An arginine on one of the target's helices stood at the centre of this site, with an aspartate of the binder paired against its positive charge. The target was a transcriptional regulator from Burkholderiaceae, or possibly one domain of it, and the binder was a nanobody of 124 residues. All structures and binding effects described here were calculated, not measured.

Target sequence: MDLDTYLSQVGALTVAELRARMATFGYKVKSDAQLRQWRHRYAGRLPSPENCRGLELATGGVVTRQAMRPDDWHLIWPELADAPSTDAKEAA

Starting binder: DVQLVESGGGLVQPGGSLRLSCAYSGSIRGIYAMDWYRQAPGKERELVAGIISVRGEPADSTNYADSVKGRFTISRDSAKNTVYLQMNSLKPEDTAVYYCNARKFAGGLLYRYWGQGTQVTVSS

Modelled complex:
């Protein structure tokens, strides 16, 4: 799911908690406002590929790199096109 | 529907060690992260350590607050449905109520569950 869908849920981390948790993985986000800008895509702003990984780690993969960079994820991480995901079903 | 029970708290001298346990039970399918938080009197609750299963990745990842890194170790025994926090080189600043937290994703929905907490007191 994308960041806006994630943060809209009652059981999600808050913006402050998400930023703090990203920092414990080594992904330092400048401010809570930066996360809100990514949430709403202000002026076309997206998280960098590195911060997409930080979001993925902090959410256990609920926020996906594909959802955060829908137009270019397959150019950055071509290996994800062949991996299992929430949008793909494995044959038995 | 998920129950968390912390144990292993107590009184210990500075430089000592404790191991906290968090046993989880009930509707546990979909739990992907277990976290330890702490709250000292007059302070905000703070993240101490986490262990998280990232979807599509075989190994769990761990993370630590800077104040405990190198002294505390989080671990998980899936056969016992238990998460541990090994706390070494304890300082008076580590005195707090320690809470276990579980994060669950099931049916497209996110859930959080909290234990009741266990007191850790580091005092000479």
């Amino acid at each position: 799911m994308d960041l806006d869908t994630y943060l809209s849920q009652v059981g999600a981390l808050t913006v402050a908690e998400l930023r703090a948790r990203m920092a414990t993985f080594g992904y330092k986000v400048k401010s809570d406002a930066q996360l809100r800008q990514w949430r709403h895509r202000y002026a076309g702003r997206l998280p960098s590929p590195e911060n997409c990984r930080g979001l993925e780690l902090a959410t256990g993969g609920v926020v996906t790199r594909q959802a955060m960079r829908p137009d270019d994820w397959h150019l950055i991480w071509p290996e994800l096109a062949d991996a299992p995901s929430t949008d793909a079903k494995e044959a038995a | 529907d998920v129950q968390l029970v912390e144990s292993g708290g107590g009184l210990v001298q500075p430089g000592g060690s404790l191991r906290l346990s968090c046993a989880y039970s009930g509707s546990i399918r979909g739990i992907y992260a277990m976290d330890w938080y702490r709250q000292a009197p007059g302070k905000e609750r703070e993240l101490v350590a986490g262990i998280i299963s990232v979807r599509g990745e075989p190994a769990d990842s761990t993370n630590y607050a800077d104040s405990v890194k190198g002294r505390f170790t989080i671990s998980r025994d899936s056969a016992k449905n238990t998460v541990y926090l090994q706390m070494n080189s304890l300082k008076p600043e580590d005195t707090a109520v320690y809470y276990c937290n579980a994060r669950k994703f099931a049916g497209g929905l996110l859930y959080r569950y909290w234990g009741q907490g266990t007191q850790v007191t580091v005092s000479s």

Numbering ran sequentially along each chain, without an antibody scheme. The arginine was the target's R21, and its partner the binder's D35. The binder's CDR2 loop lay near the target's G60, while CDR3 reached across Y6, Q9 and V62. Each mutant was built on the incumbent, the best design so far, and compared with it.

## G50P and G108L

Predicted binding deteriorated sharply after G50P and G108L. The binder's G50, in CDR2, had made no lasting contact, while G108, in CDR3, had hydrogen-bonded through its backbone to the target's Q9. The mutant could not be placed reliably. Either glycine may have allowed a backbone shape that its replacement resisted.

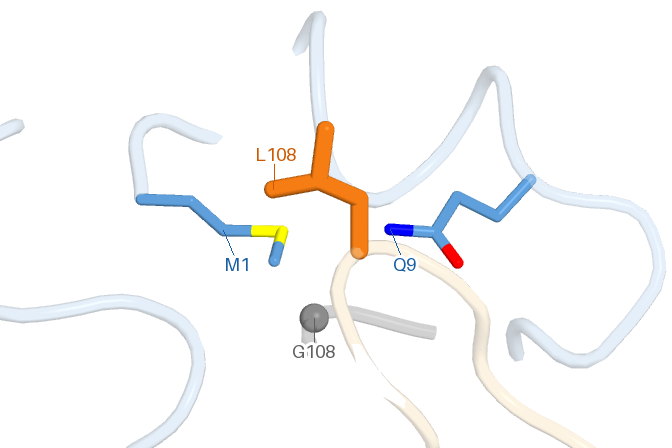
G108L near the target's M1 and Q9, overlaid on the incumbent's pose, with the old side chain gray, the new one orange and target residues blue. Dashes in these pictures mark polar contacts in a single prediction; only those that persist from model to model count as bonds in the text.

## M34V

M34V was predicted to be practically indistinguishable from the incumbent. Neither methionine nor valine at this CDR1 position kept contact with the target, and the change was not retained.

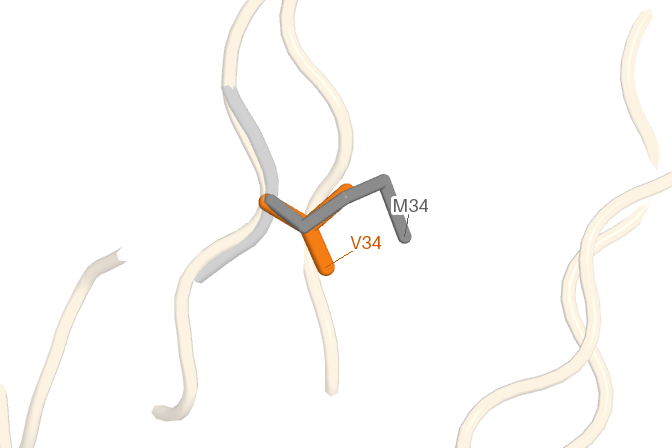
M34V, with no target residue near enough to draw.

## D35S, E57I and G108W

The binder bearing D35S, E57I and G108W was expected to hold the target far less well. Its D35 and E57 had formed salt bridges with the target's R21 and R53. Both charges were removed, and a bulky ring replaced the glycine beside Q9. No dependable pose emerged to separate these effects.

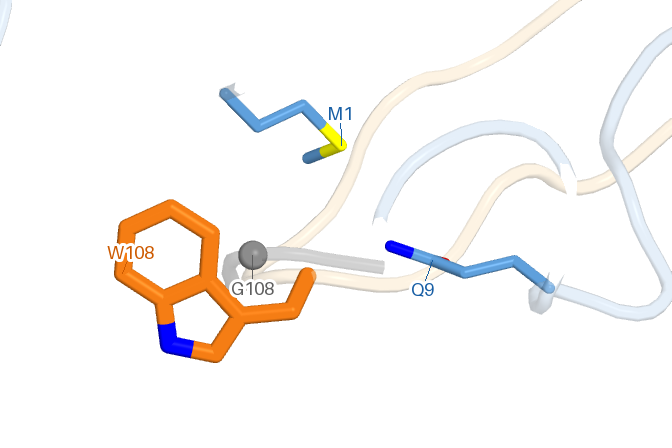
G108W overlaid on the incumbent's pose, with the target's M1 and Q9.

## L110M

When L110M was introduced, modelled binding weakened greatly. Leucine in CDR3 had nestled among the target's Y6, Q9, G11, A12 and V62. Methionine kept those neighbours but lost the backbone hydrogen bond to Q9, and the binder's R55 lost its backbone bond to the target's G60. Leucine's branched shape therefore seemed to matter beyond its hydrophobicity.

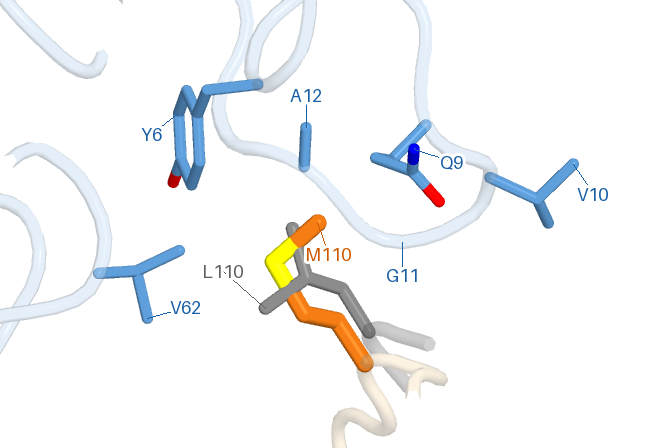
L110M among the target's Y6, Q9, G11, A12 and V62.

## L109G

Computed binding declined after L109G. Both residues only grazed the target's Q9, yet the binder's G108 and L110 lost their backbone bonds to it, and F105 left the target's V62. Glycine probably made this stretch of CDR3 too flexible.

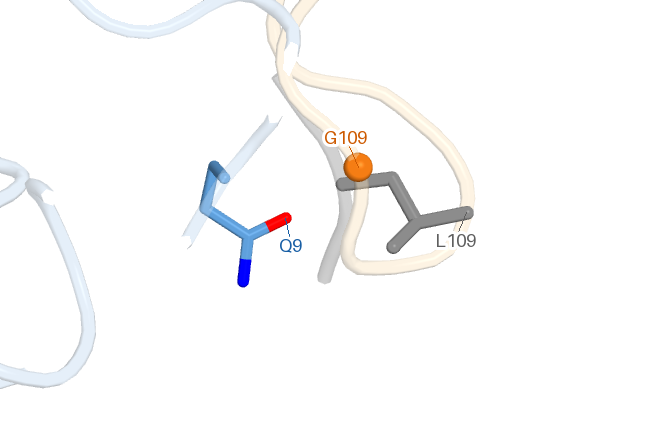
L109G beside the target's Q9.

## Y32E, I52D and R55Y

Y32E, I52D and R55Y gave a mutant predicted to be much looser, with no credible pose. All the original residues had met the target's G60, R55 through its backbone, and I52 had also touched F25. Burying acids against this largely nonpolar patch was plausibly costly.

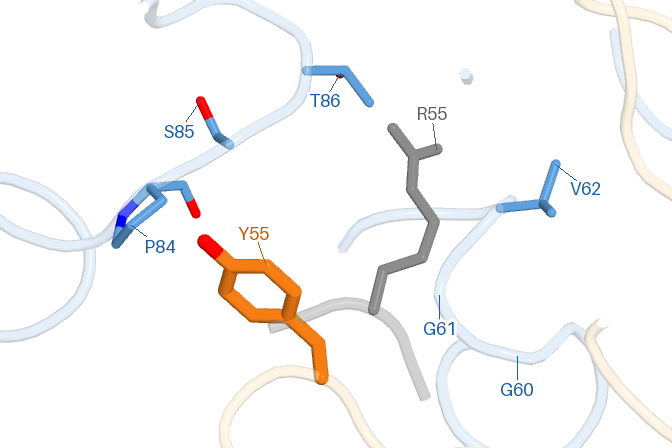
R55Y overlaid on the incumbent's pose, near the target's G60, G61 and V62.

## V54P and L110G

With V54P and L110G, the binder was expected to grip far more weakly, and its position became uncertain. V54 had rested against the target's E56, L57 and G60. Proline constrained the CDR2 backbone there, while glycine removed the CDR3 side chain lodged between the target's Y6 and V62.

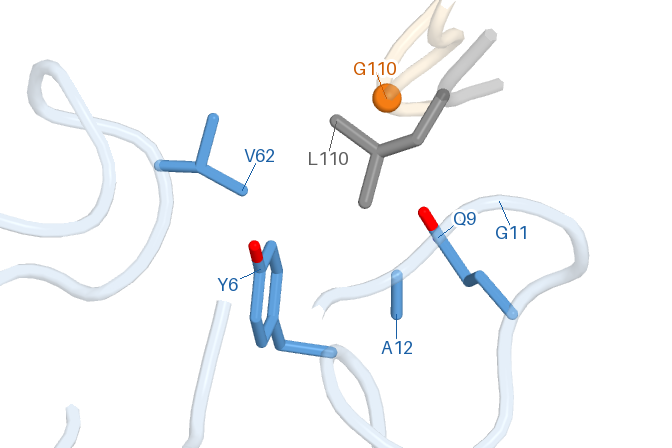
L110G with the target's Y6, Q9, G11, A12 and V62.

## D35Q and I52L

Introducing D35Q and I52L greatly weakened predicted binding and left no trustworthy pose. Glutamine could not supply aspartate's charge to the target's R21, and leucine moved the branch of the side chain facing F25 and G60. The lost charge was a likely cause, though it was not isolated.

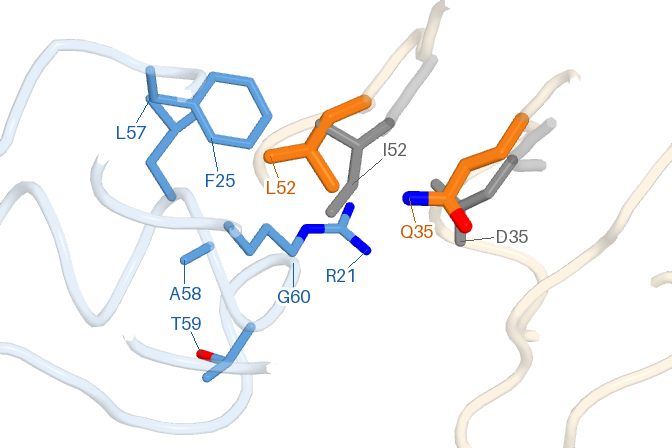
I52L and D35Q near the target's R21, F25 and G60.

## I52V, V54F and F105Y

Modelled binding fell after I52V, V54F and F105Y. The shorter V52 no longer reached the target's F25, F54 traded E56 for G61, and Y105 kept M1 but lost V62. The binder's backbone bond to G60 and its salt bridge to R53 also disappeared, suggesting that CDR2 had been unseated.

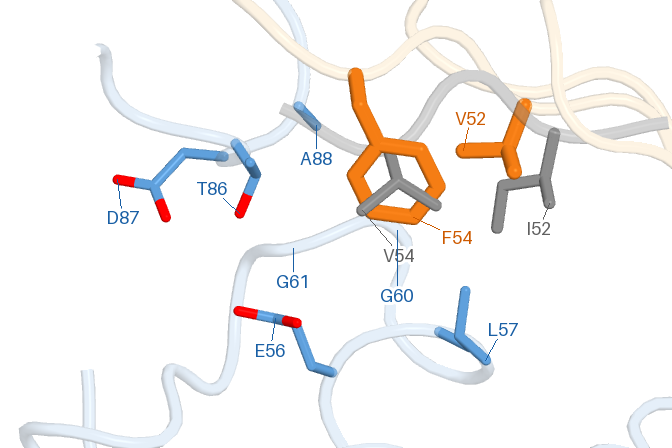
V54F and I52V with the target's E56, L57, G60 and G61.

## V54S, R103Q and L110Y

The mutant with V54S, R103Q and L110Y was computed to be far looser. Q103 replaced a like-charge encounter with the target's R21 by a hydrogen bond. However, S54 lost the target's E56 and L57, Y110 lost A12 and the backbone bond to Q9, and the whole pose shifted. Any benefit near R21 was apparently outweighed.

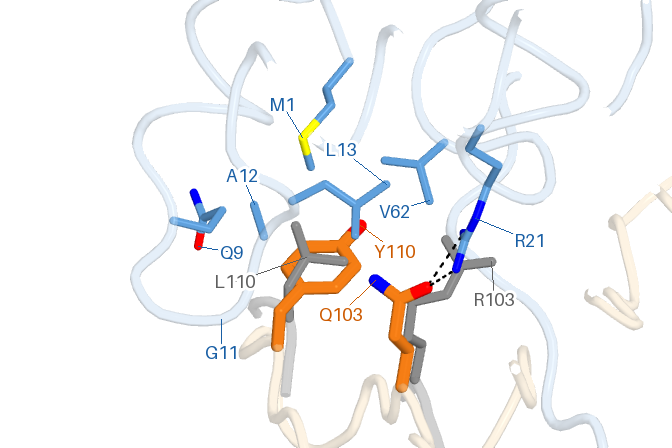
L110Y and R103Q with the target's Q9, G11, A12, R21 and V62.

## D35Q and F105Y

Carrying D35Q and F105Y, the binder was predicted to adhere much more poorly and found no convincing pose. The salt bridge to the target's R21 was again removed, and a hydroxyl was added to the ring that had met the hydrophobic M1 and V62.

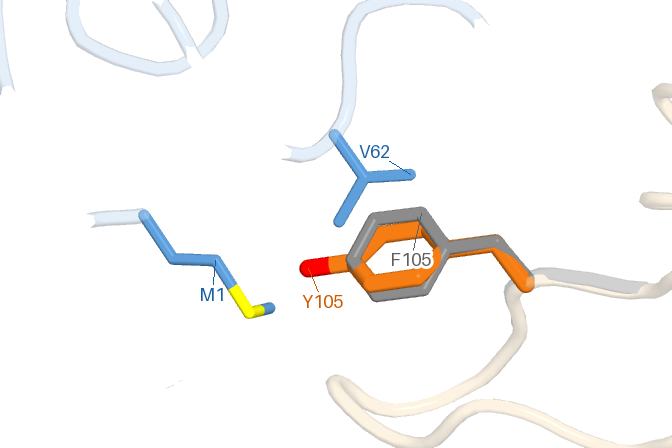
F105Y overlaid on the incumbent's pose, beside the target's M1 and V62.

## D35E

D35E alone greatly reduced computed binding. Glutamate still paired with the target's R21, but the binder's V54 left L57 and its R55 lost the backbone bond to G60. The extra methylene may have displaced the binder, so that reach mattered as well as charge.

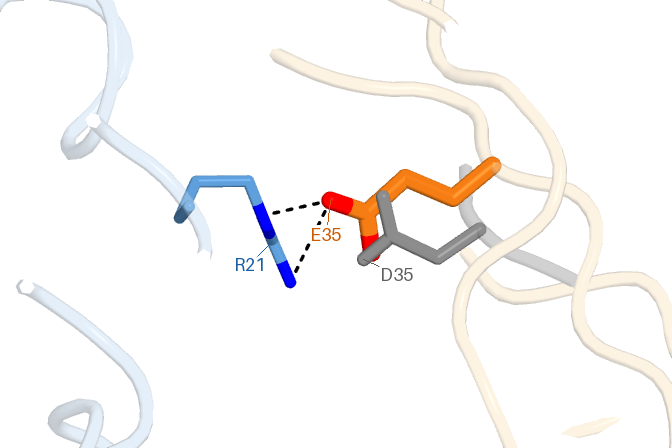
D35E facing the target's R21.

## I52L, L110F and Y111T

Predicted binding worsened after I52L, L110F and Y111T. L52 preserved the contacts with the target's F25 and G60, and T111 gave up only a faint touch on G11. F110, like tyrosine before it, lost A12 and the backbone bond to Q9, hinting that rings fitted poorly here. CDR2 again lost its backbone bond to G60.

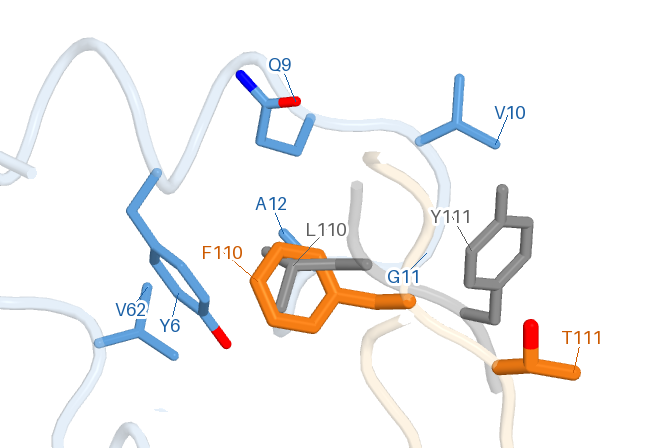
L110F and Y111T near the target's Y6, Q9, G11, A12 and V62.

## S53R and P58T

S53R with P58T was predicted to be tighter and became the incumbent. The binder's residue 53 only brushed the target's G60 before and after, and residue 58 had no lasting contact. Elsewhere its Y64 gained a backbone bond to the target's T24, while Y37 and R103 lost hydrogen bonds to R21 and A58. These contacts did not clearly explain the gain.

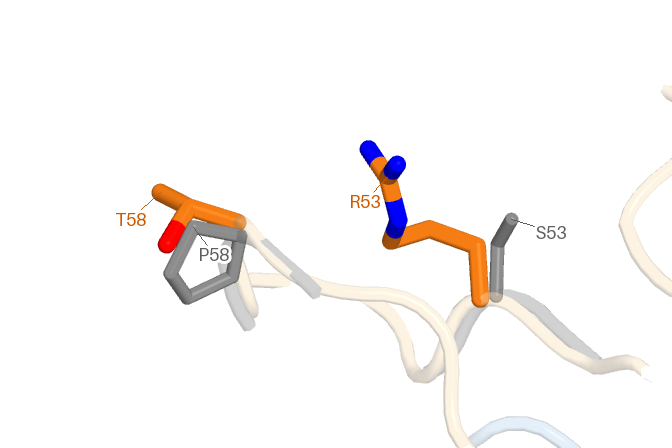
S53R and P58T, with no target residue near enough to draw.

## V54I and E57D

The binder bearing V54I and E57D was expected to stick far less well. I54 added contact with the target's G61, but the shorter D57 scarcely reached the target's R53 and lost the salt bridge. Backbone bonds to G60 and T24 also went. Acid length again appeared to matter, although isoleucine could have contributed.

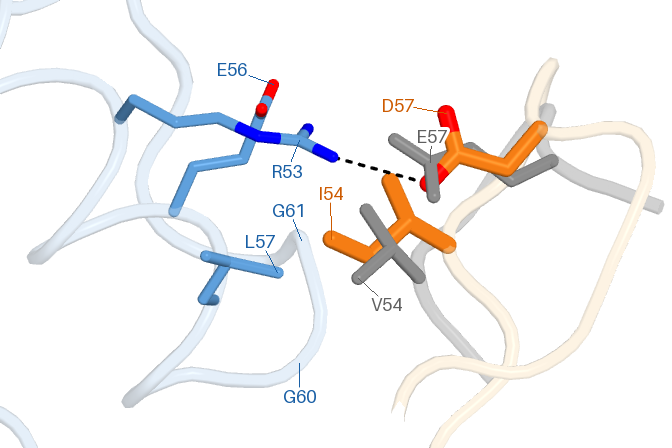
V54I and E57D with the target's R53, E56, L57, G60 and G61.

## R55I

When R55I was introduced, modelled binding improved, and this mutant became the incumbent. Isoleucine gave up arginine's hydrogen bond to the backbone of the target's K89, but kept the backbone bond to G60 and settled against V62 and A91. The binder's Y32 and F105 also gained contacts with the target's C-terminal tail. A compact hydrophobic side chain seemed to help gather that tail against the binder.

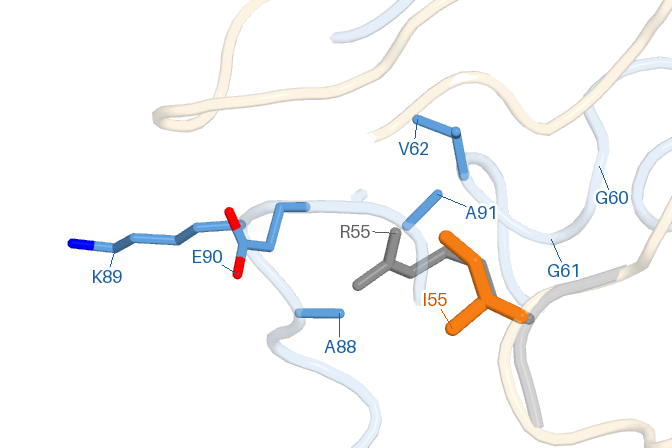
R55I among the target's G60, V62, A88, K89 and A91.

## V54I and F105L

Computed binding dropped after V54I and F105L. Phenylalanine had spanned the target's M1, V62 and tail, whereas leucine merely skimmed V62. I54 exchanged the target's G60 for G61, and the neighbouring backbone bond to G60 broke, as in the earlier V54I mutant. Both changes could have contributed.

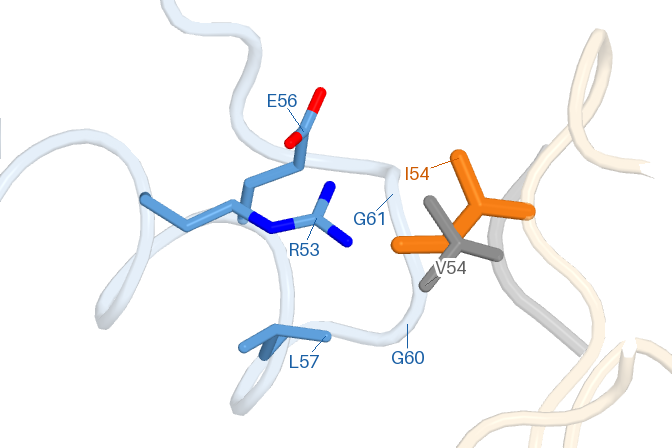
V54I with the target's E56, L57, G60 and G61.

## I28T, M34V and R103D

I28T, M34V and R103D gave a mutant predicted to be tighter, and all were carried forward. R103 had placed a positive charge beside the target's R21, and aspartate turned that repulsion into a salt bridge. The binder's R29 also paired with the target's E90. Charge reversal was the likeliest cause, since residues 28 and 34 stayed off the interface and M34V had earlier seemed neutral, but R103D was not tested alone.

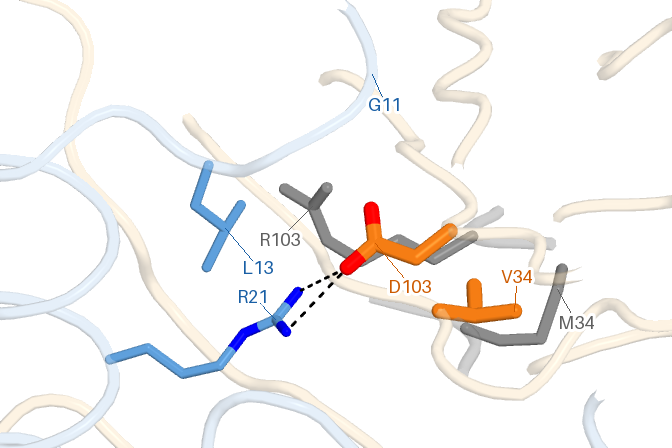
R103D and M34V, with the target's G11, L13 and R21.

## F105L and L110E

With F105L and L110E, the binder was expected to hold less well. L105 again lost the target's M1 and tail. E110 kept the backbone bond to Q9 but withdrew from A12 and V62, as might be expected of a charge among nonpolar neighbours.

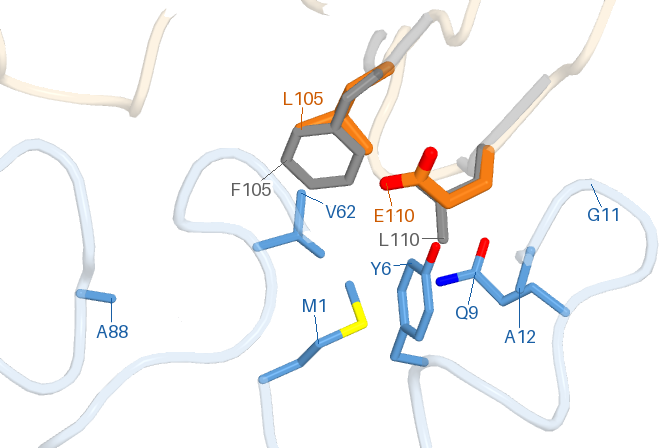
L110E and F105L with the target's M1, Y6, Q9, A12 and V62.

## What the target favored

The best design combined I28T, M34V, S53R, R55I, P58T and R103D. It had a confidently modelled interface and was predicted to bind far better than the starting nanobody.

Final binder: DVQLVESGGGLVQPGGSLRLSCAYSGSTRGIYAVDWYRQAPGKERELVAGIIRVIGETADSTNYADSVKGRFTISRDSAKNTVYLQMNSLKPEDTAVYYCNADKFAGGLLYRYWGQGTQVTVSS

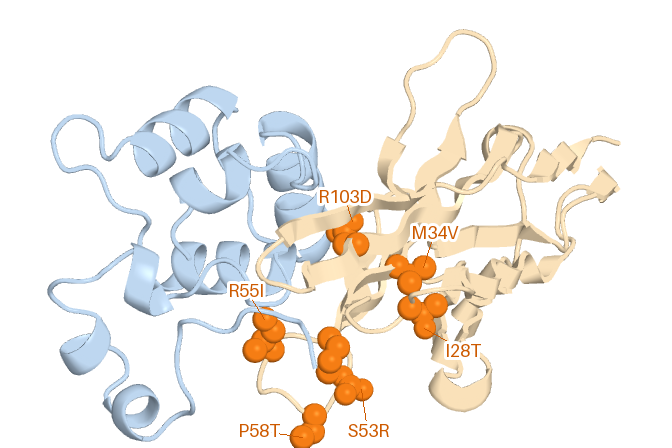
The final complex, with the target pale blue, the binder pale orange and side chains differing from the start as orange spheres.

The predictions favored acids of the right length opposite the target's arginines: aspartates at binder positions 35 and 103 for R21, and glutamate at 57 for R53. Around the target's G60, they favored the binder's Y32 and the branched hydrophobic I52, V54 and I55, with the backbone bond from 55 intact. In CDR3, they favored phenylalanine at 105, spanning the target's M1, V62 and tail, and leucine at 110, between Y6 and V62. The binder's G108 and L109 appeared to support the backbone bonds to Q9.

The clearest changes to avoid, each disfavored on its own, were a longer acid at 35, methionine at 110 and glycine at 109. Evidence from combined changes also argued against removing the charge at 35, shortening 57 or 105, enlarging 54 or 108, and placing a ring or an acid at 110.